Target: UPF0310 protein DEW08_28750, from Pseudomonadota (the sequence may be a single domain of it): MAVRSWIAVACAEHVRRGRAEGFMQVCHGKAAPLRRLSAGDRVAYYSPTVTFRGPDPLQAFTAIGLVRPGAPYQADMGYGFHPFRRDVDWLDGAEAPIRPLLDRLEFARGGRTWGYQLRFGLFEVSGADMDLIAGAMGLDDLALRLPPPAQPEIPALLHR
Starting binder, a 64-residue minibinder: DSRLHMVVENLVYQIEDAIDENDEERARRVIELMRRVARQSGNRNFLRLYRQQLRKFQEWLRRQ

Structure prediction before any mutation:
Amino acid sequence: MAVRSWIAVACAEHVRRGRAEGFMQVCHGKAAPLRRLSAGDRVAYYSPTVTFRGPDPLQAFTAIGLVRPGAPYQADMGYGFHPFRRDVDWLDGAEAPIRPLLDRLEFARGGRTWGYQLRFGLFEVSGADMDLIAGAMGLDDLALRLPPPAQPEIPALLHR
Amino acid sequence: DSRLHMVVENLVYQIEDAIDENDEERARRVIELMRRVARQSGNRNFLRLYRQQLRKFQEWLRRQ
């Protein structure tokens, strides 16, 4: 069972909502990106700005957690918007600016520019990159290796 | 306001998709919805985003 590591991209305001309610949304609320995730995978959010396409730059990792068991499910947000979500056990990590990490992040060195991959809403990174991000957020590697809680709530399978 | 920032994000993407697909009618419909959401909310960030999308749409129309 190979645990994978992922970066998701959203403004901080979006990320804080998901943190408070224990979910993630990516790529405009699409299901297909979320189906790539497996339970126990590690995910970190990168936030380029505080608000969606806003003037207040942030350029920081703003959440880090472990993907919970369960398939993507839809929420009803009104206005015809039914985004897919996936539940995450968000850890108590501090925000960490990306710039001090750029020289060590593999995904930032392998592309044309360091920000190229960050244009995508969800992409896979190495375990080493996630370990570096976790450390910058004040967490040790062991917290990210813990599996999700052993008993996810069954209601997601029956009535969601 | 609590859910509207994600709704507005989605409306922006719908407008961009409509323009990319050359679907003028859908772009107009979503821009009108965004205008109503932004005005009813009174949120200055939503109004800024609406104006940005309207400007991009008008530029696209000129290039048709």

The structures and the outcomes on this page are all computed: a structure prediction model, not an assay, decides how each round is judged.

## Round 1: M6A, E16R, L49Q

For this binder, M6A, E16R and L49Q together are predicted to hinder binding badly. In the starting design, Met6 on helix 1 packs against target His14, Arg17, Phe23 and Met77. Glu16, further along the same helix, forms a salt bridge with target Arg53, and Leu49 on helix 3 rests on target Phe52. With the mutations in, the model no longer places the binder reliably, so there are no new contacts to read. E16R probably swaps an attraction to Arg53 for a repulsion, but the round can't say how much each mutation contributes. The starting design stays the working design.

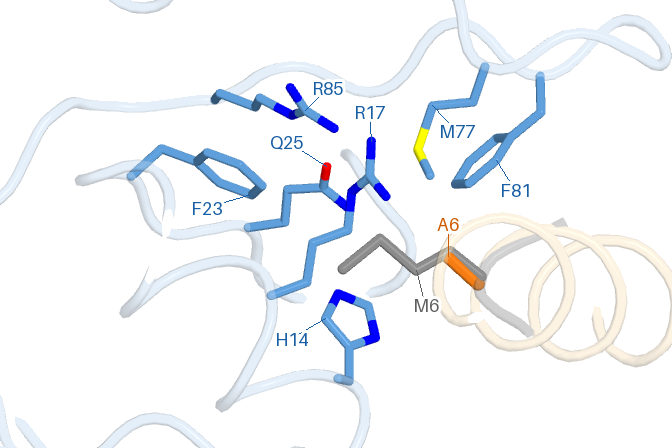
M6A in close-up, with the old side chain gray, the new one orange and the target's residues, including His14, Arg17, Phe23 and Met77, blue. Only one of the repeated predictions is pictured each time, with dashes for its possible hydrogen bonds; the text counts only contacts that most of the models share.

## Round 2: R3Y, E9Q

Introduced into the binder, R3Y and E9Q give a predicted affinity that is compromised. Arg3, near the start of helix 1, sits close to the like-charged target Arg17, hydrogen-bonds to the backbone of target Asp76 and packs on Met77. Tyr3 packs on Arg17 and Met77 and bonds to the backbone of Met77 instead. Glu9 hydrogen-bonds to target His14 and packs on Phe52; Gln9 keeps only the packing. Elsewhere, binder His5 gains packing on Thr51, while Arg48 loses its bond to the backbone of Arg53. Losing the negative charge at position 9 may weaken the pairing with His14. Neither mutation is kept.

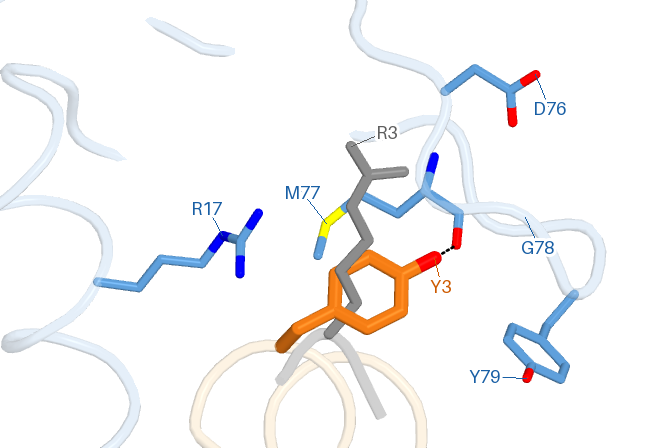
R3Y in close-up, with target Arg17, Asp76, Met77 and Tyr79.

## Round 3: M6F, I31L

Assessed M6F with I31L; the binder is predicted to outperform the working design. Phe6 keeps all of Met6's packing, on target His14, Arg17, Phe23 and Met77, and adds Gln25. Residue 31, on helix 2, has no steady contact with the target before or after. Around them, binder His5 trades its packing on Glu13 for a hydrogen bond to Arg17, Leu49 gains packing on Arg53, and Arg3 is no longer held close to Arg17. The likely reason is that a larger, aromatic side chain fills this mostly greasy site better. Both mutations carry forward into the working design.

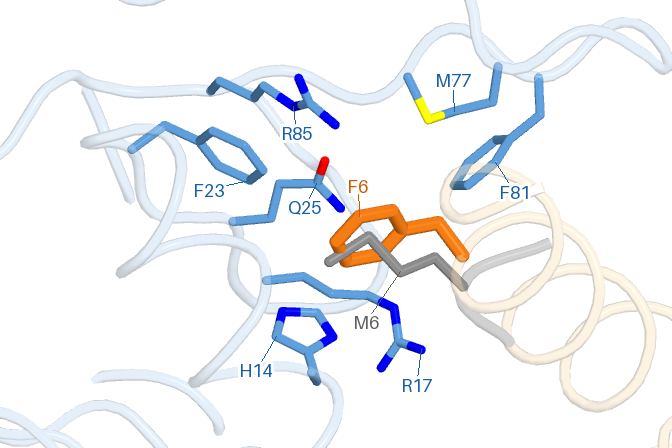
M6F in close-up, with target His14, Arg17, Phe23, Gln25 and Met77.

## Round 4: F6V, N45W

The modelled interface with F6V and N45W is likely far worse than that of the working design. Phe6 is the side chain packed among target His14, Arg17, Phe23, Gln25 and Met77. Asn45, on helix 3, has only a marginal contact with target Thr51. After the change the model finds no dependable placement for the binder. Valine is smaller and not aromatic, so it probably leaves the site around Phe23 and Met77 underfilled, though the bulky Trp45 may also play a part. The working design is unchanged.

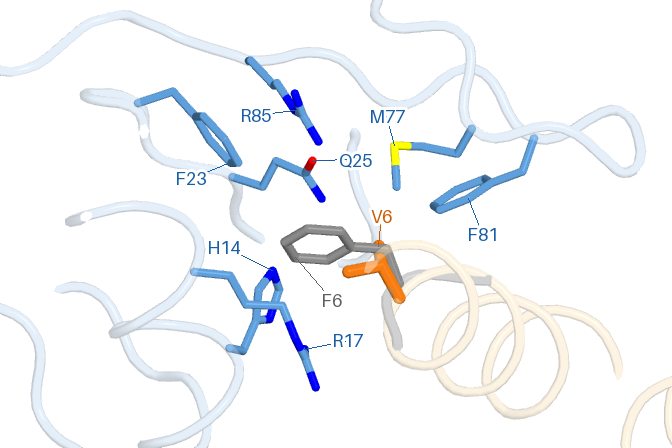
F6V in close-up, with target His14, Arg17, Phe23, Gln25 and Met77.

## Round 5: R3N, Q40I

Entry note: the variant with R3N and Q40I is predicted to bind the target less tightly than the working design. Arg3 now packs on target Met77, and Asn3 still does. Residue 40, on helix 2, only grazes target Tyr79, as glutamine or as isoleucine. Binder His5 gains a hydrogen bond to Glu13 and packs on it, while Leu49 loses its packing on Arg53. These shifts are small and point both ways, so the contacts don't really explain the result. Neither mutation is kept.

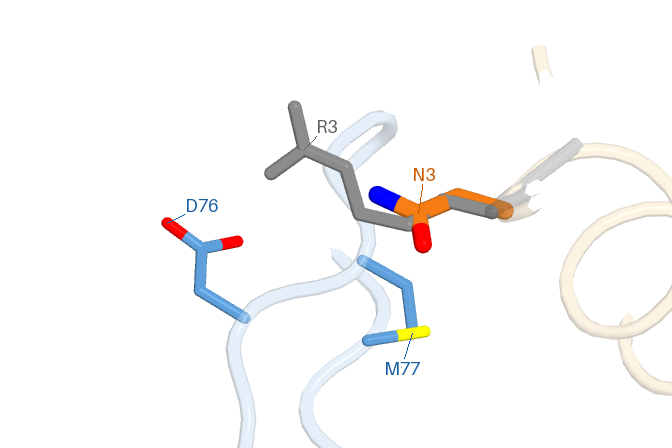
R3N in close-up, with target Asp76 and Met77.

## Round 6: R3Y, E9H, N45S

For this binder, R3Y, E9H and N45S together are predicted to hinder binding severely. Before the change, Arg3 packs on target Met77, Glu9 hydrogen-bonds to His14 and packs on both His14 and Phe52, and Asn45 lies at the edge of Thr51. Afterwards the predicted complex is too uncertain to give trustworthy contacts. E9H removes a negative charge that faces His14, which is a plausible part of the trouble. R3Y also appears in the weaker pair of Round 2, but neither round tests it alone. The working design stands.

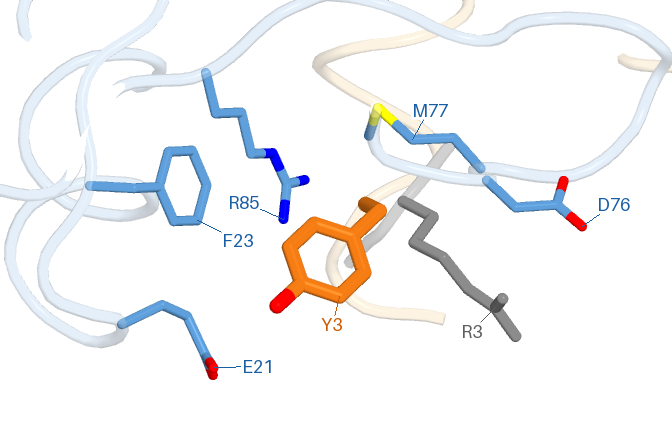
R3Y in close-up, with target Phe23, Asp76, Met77 and Arg85 among the residues drawn.

## Round 7: F6G, E9R

Introduced into the binder, F6G and E9R give a predicted affinity that is heavily compromised. Both positions are on helix 1. Phe6 packs on target His14, Arg17, Phe23, Gln25 and Met77, and Glu9 bonds to His14 while lying against Phe52. The model can't settle on a pose for the double variant. Glycine has no side chain to fill the space Phe6 occupied, which likely matters, but E9R also reverses a charge, and the two effects can't be separated. Neither mutation goes forward.

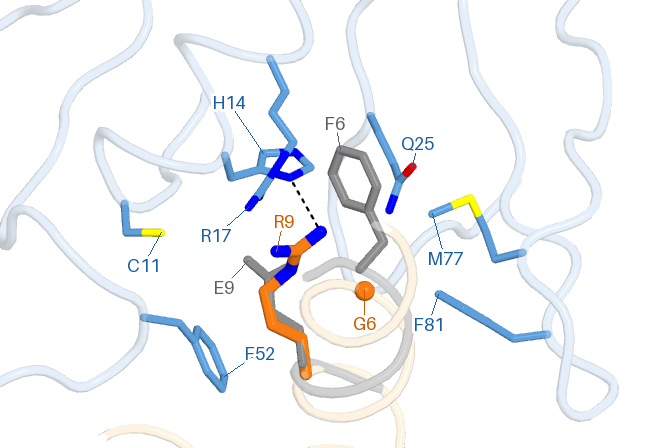
F6G and E9R in close-up, with target His14, Arg17, Gln25, Phe52 and Met77 among the residues drawn.

## Round 8: L11F, F46Y

Assessed L11F with F46Y; the binder is predicted to outperform the working design. Leu11, on helix 1, has no steady contact with the target, whereas Phe11 packs on target Tyr79. On helix 3, Phe46 also touches nothing steadily, and Tyr46 reaches only the edge of Arg17. Binder His5 gains packing on Glu13 and His14 but gives up its hydrogen bond to Arg17. Arg48 adds a bond to the backbone of Phe52, and Leu4 lets go of Tyr79. The new aromatic contact between Phe11 and Tyr79 is a likely contributor. Both mutations join the working design.

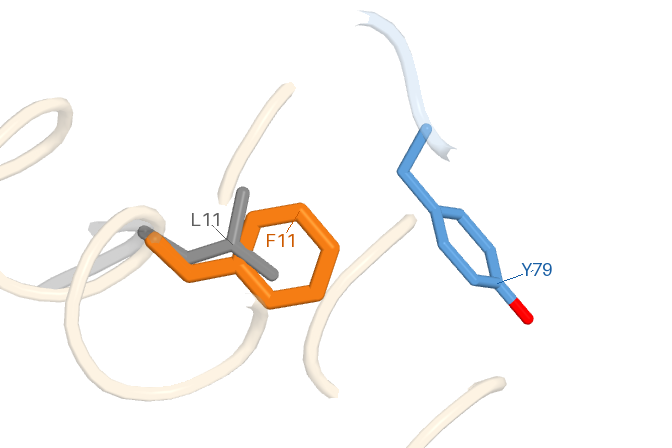
L11F in close-up, with target Tyr79.

## Round 9: V7K, R48H

The modelled interface with V7K and R48H is likely far worse than that of the working design. Val7, on helix 1, packs on target Met77 and Tyr79; Lys7 keeps only Tyr79. Arg48, on helix 3, hydrogen-bonds to Thr51 and to the backbone of Phe52 and Arg53, while His48 has no steady contact. Arg3 also loses Met77, and His5 loses His14 and Arg17. There are gains: binder Gln14 packs on Phe81, and Asp17 bonds to His28 and pairs with target Lys30. They evidently don't compensate in the prediction. A charged lysine probably suits the greasy Met77 poorly. The working design is unchanged.

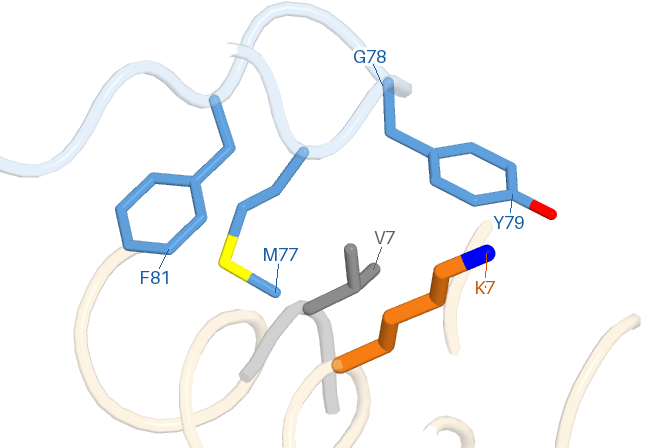
V7K in close-up, with target Met77, Tyr79 and Phe81.

## Round 10: H5I, V7I, Q14E

Entry note: the variant with H5I, V7I and Q14E is predicted to bind the target more tightly than the working design. On helix 1, His5 packs on target Glu13, His14 and Arg17; Ile5 keeps the first two and exchanges Arg17 for Cys11. Ile7 packs on Met77 and Tyr79 just as Val7 did, and residue 14 has no steady contact either way. Binder Ser2 gains a hydrogen bond to Arg17, and Tyr46 now bonds to and packs on Glu13. Against that, Arg48 drops its bonds to Thr51 and the Phe52 backbone, and Leu49 its packing on Arg53. Greasy Ile5 next to Cys11 may help. All of these mutations carry forward.

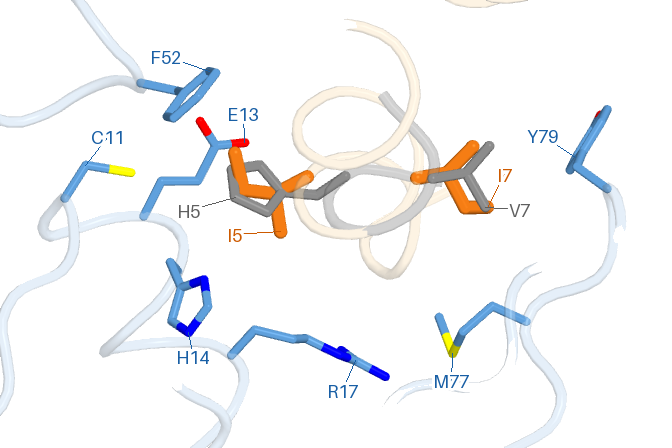
H5I and V7I in close-up, with target Cys11, Glu13, His14, Met77 and Tyr79 among the residues drawn.

## Round 11: E16Y, N45G, Q53G

For this binder, E16Y, N45G and Q53G together are predicted to hinder binding. Glu16 holds target Arg53 in a salt bridge; Tyr16 only packs on it. On helix 3, Asn45 packs on Thr51 and Gln53 brushes Arg53, and glycine at either position leaves no steady contact. Tyr46 also loses its packing on Glu13, and Lys56 no longer sits near the like-charged Arg53. Giving up the charge pairing at position 16 is a reasonable suspect, though the glycines may share the blame. None of the mutations is kept.

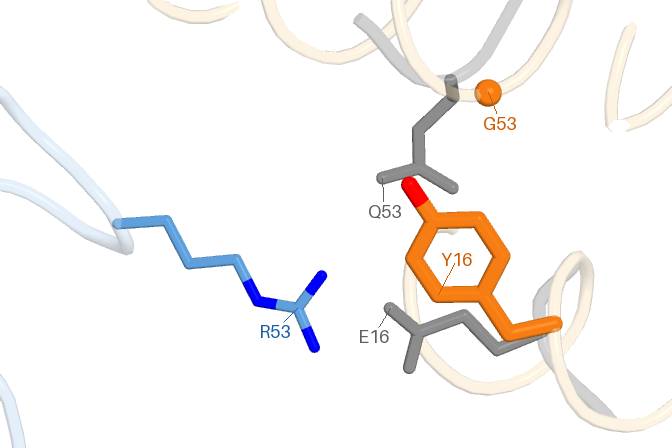
E16Y and Q53G in close-up, with target Arg53.

## Round 12: I5R, F6Y, Y13Q

Introduced into the binder, I5R, F6Y and Y13Q give a predicted affinity that is compromised. Arg5 makes a salt bridge with target Glu13 but loses the packing that Ile5 had on Cys11 and His14. Tyr6 gains a hydrogen bond to Gln25 and packing on Phe81, yet loses Phe23. Gln13 still packs on His28 and Phe52, as Tyr13 did. Nearby, Ser2 lets go of Arg17, and Glu9 ends up close to the like-charged Glu13. Leu4 gains Tyr79 and Ile7 gains Phe81. The added polarity at positions 5 and 6 may cost more greasy packing than it repays. The working design stays.

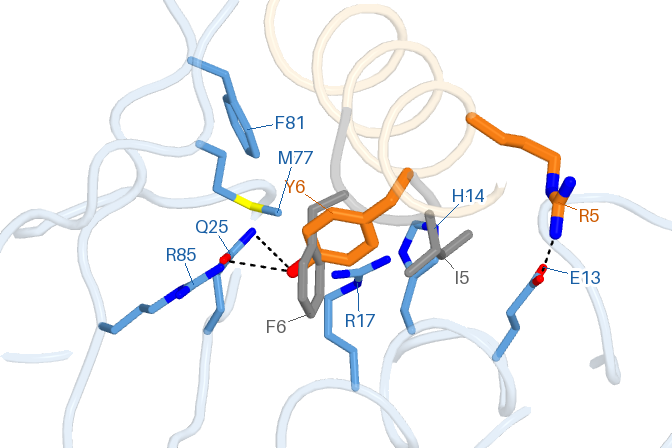
F6Y and I5R in close-up, with target Glu13, His14, Arg17, Gln25 and Met77 among the residues drawn.

## Round 13: I5S, V37L

Assessed I5S with V37L; the binder is predicted to perform about like the working design. Ser5 replaces Ile5's packing on target Cys11, Glu13 and His14 with hydrogen bonds to Glu13 and His14. Leu37, on helix 2, packs on Tyr79 just as Val37 did. Asp1 gains a salt bridge with Arg17, Ser2 packs on Glu13, and the backbone of Phe6 bonds to His14. In return, Phe6 loses Phe23, Ile7 loses Met77, and Glu9 loses its bond to His14. The gains and losses plausibly offset each other. With no predicted advantage, neither mutation is adopted.

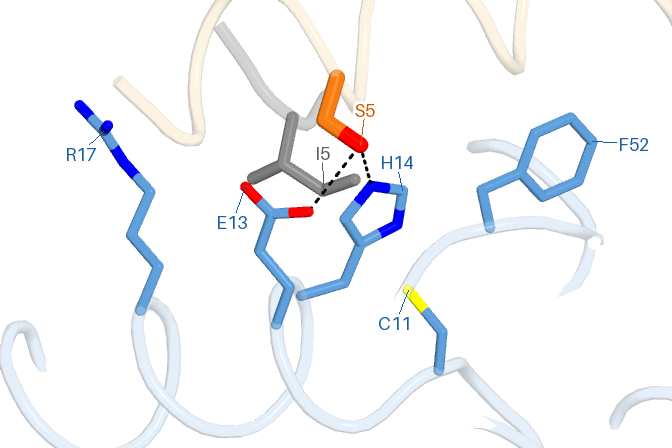
I5S in close-up, with target Cys11, Glu13, His14, Arg17 and Phe52.

## Round 14: F11Y, V12A, Y13H

The modelled interface with F11Y, V12A and Y13H is likely worse than that of the working design. All three positions are on helix 1. Phe11 packs on target Tyr79, but Tyr11 barely reaches it. Ala12 still packs on Phe52, as Val12 did, with a smaller side chain. His13 keeps Tyr13's packing on His28 and Phe52 and adds a hydrogen bond to His28. Leu4 picks up Tyr79, while Ile7 exchanges Met77 for Phe81. Weaker packing at positions 11 and 12 is a possible cause, but the contacts don't settle it. Nothing is carried forward.

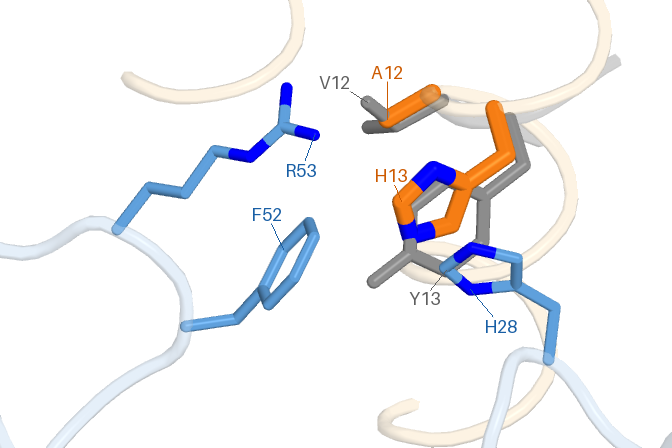
Y13H and V12A in close-up, with target His28, Phe52 and Arg53.

## Round 15: I5H, F6M

Entry note: the variant with I5H and F6M is predicted to bind the target less tightly than the working design. These mutations restore the starting residues at both positions. His5 packs only on target Glu13, without Ile5's contacts to Cys11 and His14. Met6 keeps His14, Arg17, Phe23 and Met77 but loses Gln25. Ser2 also loses its packing on Arg17, Asn45 its packing on Thr51, and Tyr46 its hydrogen bond to Glu13. Less greasy and aromatic surface in contact probably explains part of the drop. The working design keeps Ile5 and Phe6.

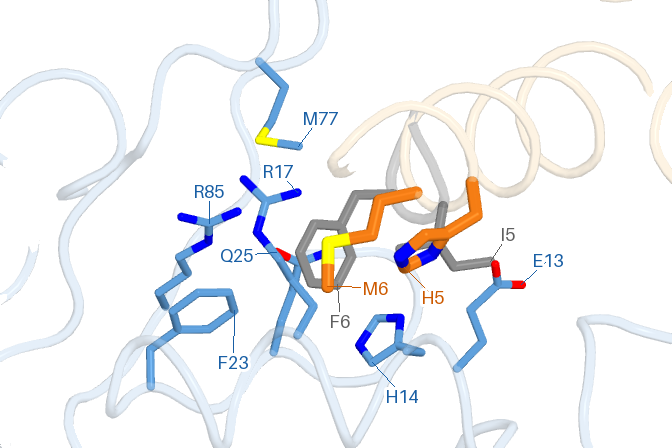
F6M and I5H in close-up, with target Glu13, His14, Arg17, Phe23, Gln25 and Met77 among the residues drawn.

## Round 16: Y13L, Y46H

For this binder, Y13L and Y46H together are predicted to hinder binding. Tyr13 packs on target His28 and Phe52; Leu13 holds on to His28 alone. On helix 3, Tyr46 bonds to and packs on Glu13, while His46 has no steady contact. Ile5 also loses Cys11 and His14. Leucine can't offer Phe52 an aromatic partner, which may matter here, but the loss at Glu13 comes at the same time. Neither mutation is kept.

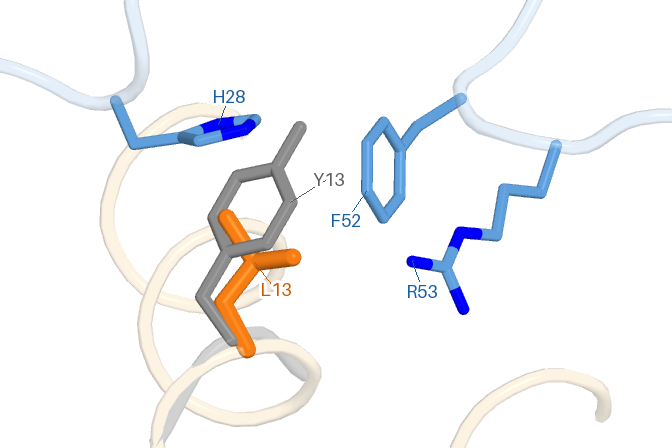
Y13L in close-up, with target His28, Phe52 and Arg53.

## Where the design ends up

The best design overall is the working design from Round 10. It carries M6F, I31L, L11F, F46Y, H5I, V7I and Q14E, and is predicted to be far better than the starting binder.

Final design: DSRLIFIVENFVYEIEDAIDENDEERARRVLELMRRVARQSGNRNYLRLYRQQLRKFQEWLRRQ

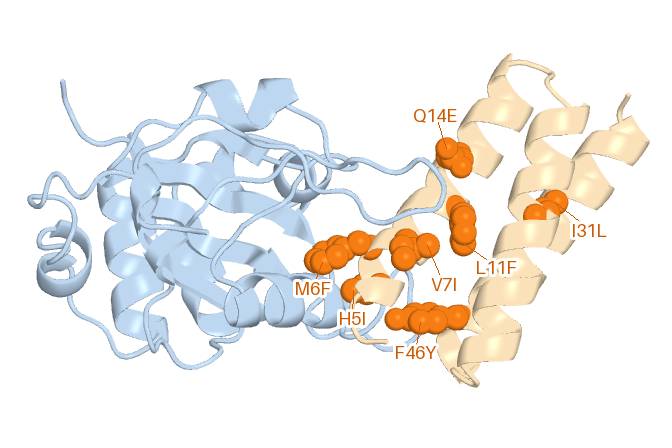
The whole final complex, with the target pale blue, the binder pale orange and the side chains that differ from the start shown as orange spheres.

## What this target wants from a binder

The predictions favor a greasy, largely aromatic helix 1, with a few well-placed charges. Every round combines mutations, so these lessons are tendencies, not isolated effects.

Position 6 is the clearest. It faces target His14, Arg17, Phe23, Gln25 and Met77, and phenylalanine is favored there. Alanine, valine and glycine all appear in rounds with a large predicted loss, and tyrosine and methionine in rounds with a plain one. At position 7, a greasy branched side chain suits Met77 and Tyr79, and lysine is best avoided. Phenylalanine at position 11 gives Tyr79 a partner, and tyrosine at 13 serves His28 and Phe52. Position 5 is more tolerant: isoleucine is favored, serine comes out about even alongside V37L, and arginine and histidine fall in weaker variants.

Charge matters at the edges. Glutamate at position 9 suits His14, and glutamate at 16 suits Arg53; every replacement tried at either position sits in a losing combination. Arginine at 3 and 48 looks worth keeping too, though the contacts explain position 3 poorly.

On helix 3, tyrosine at 46 can reach Glu13, leucine at 49 covers Phe52, and asparagine at 45 has yet to be bettered. What to avoid, on these predictions, is shrinking the side chain at position 6, putting a positive charge against Arg53, or trading greasy packing near Met77 for polarity.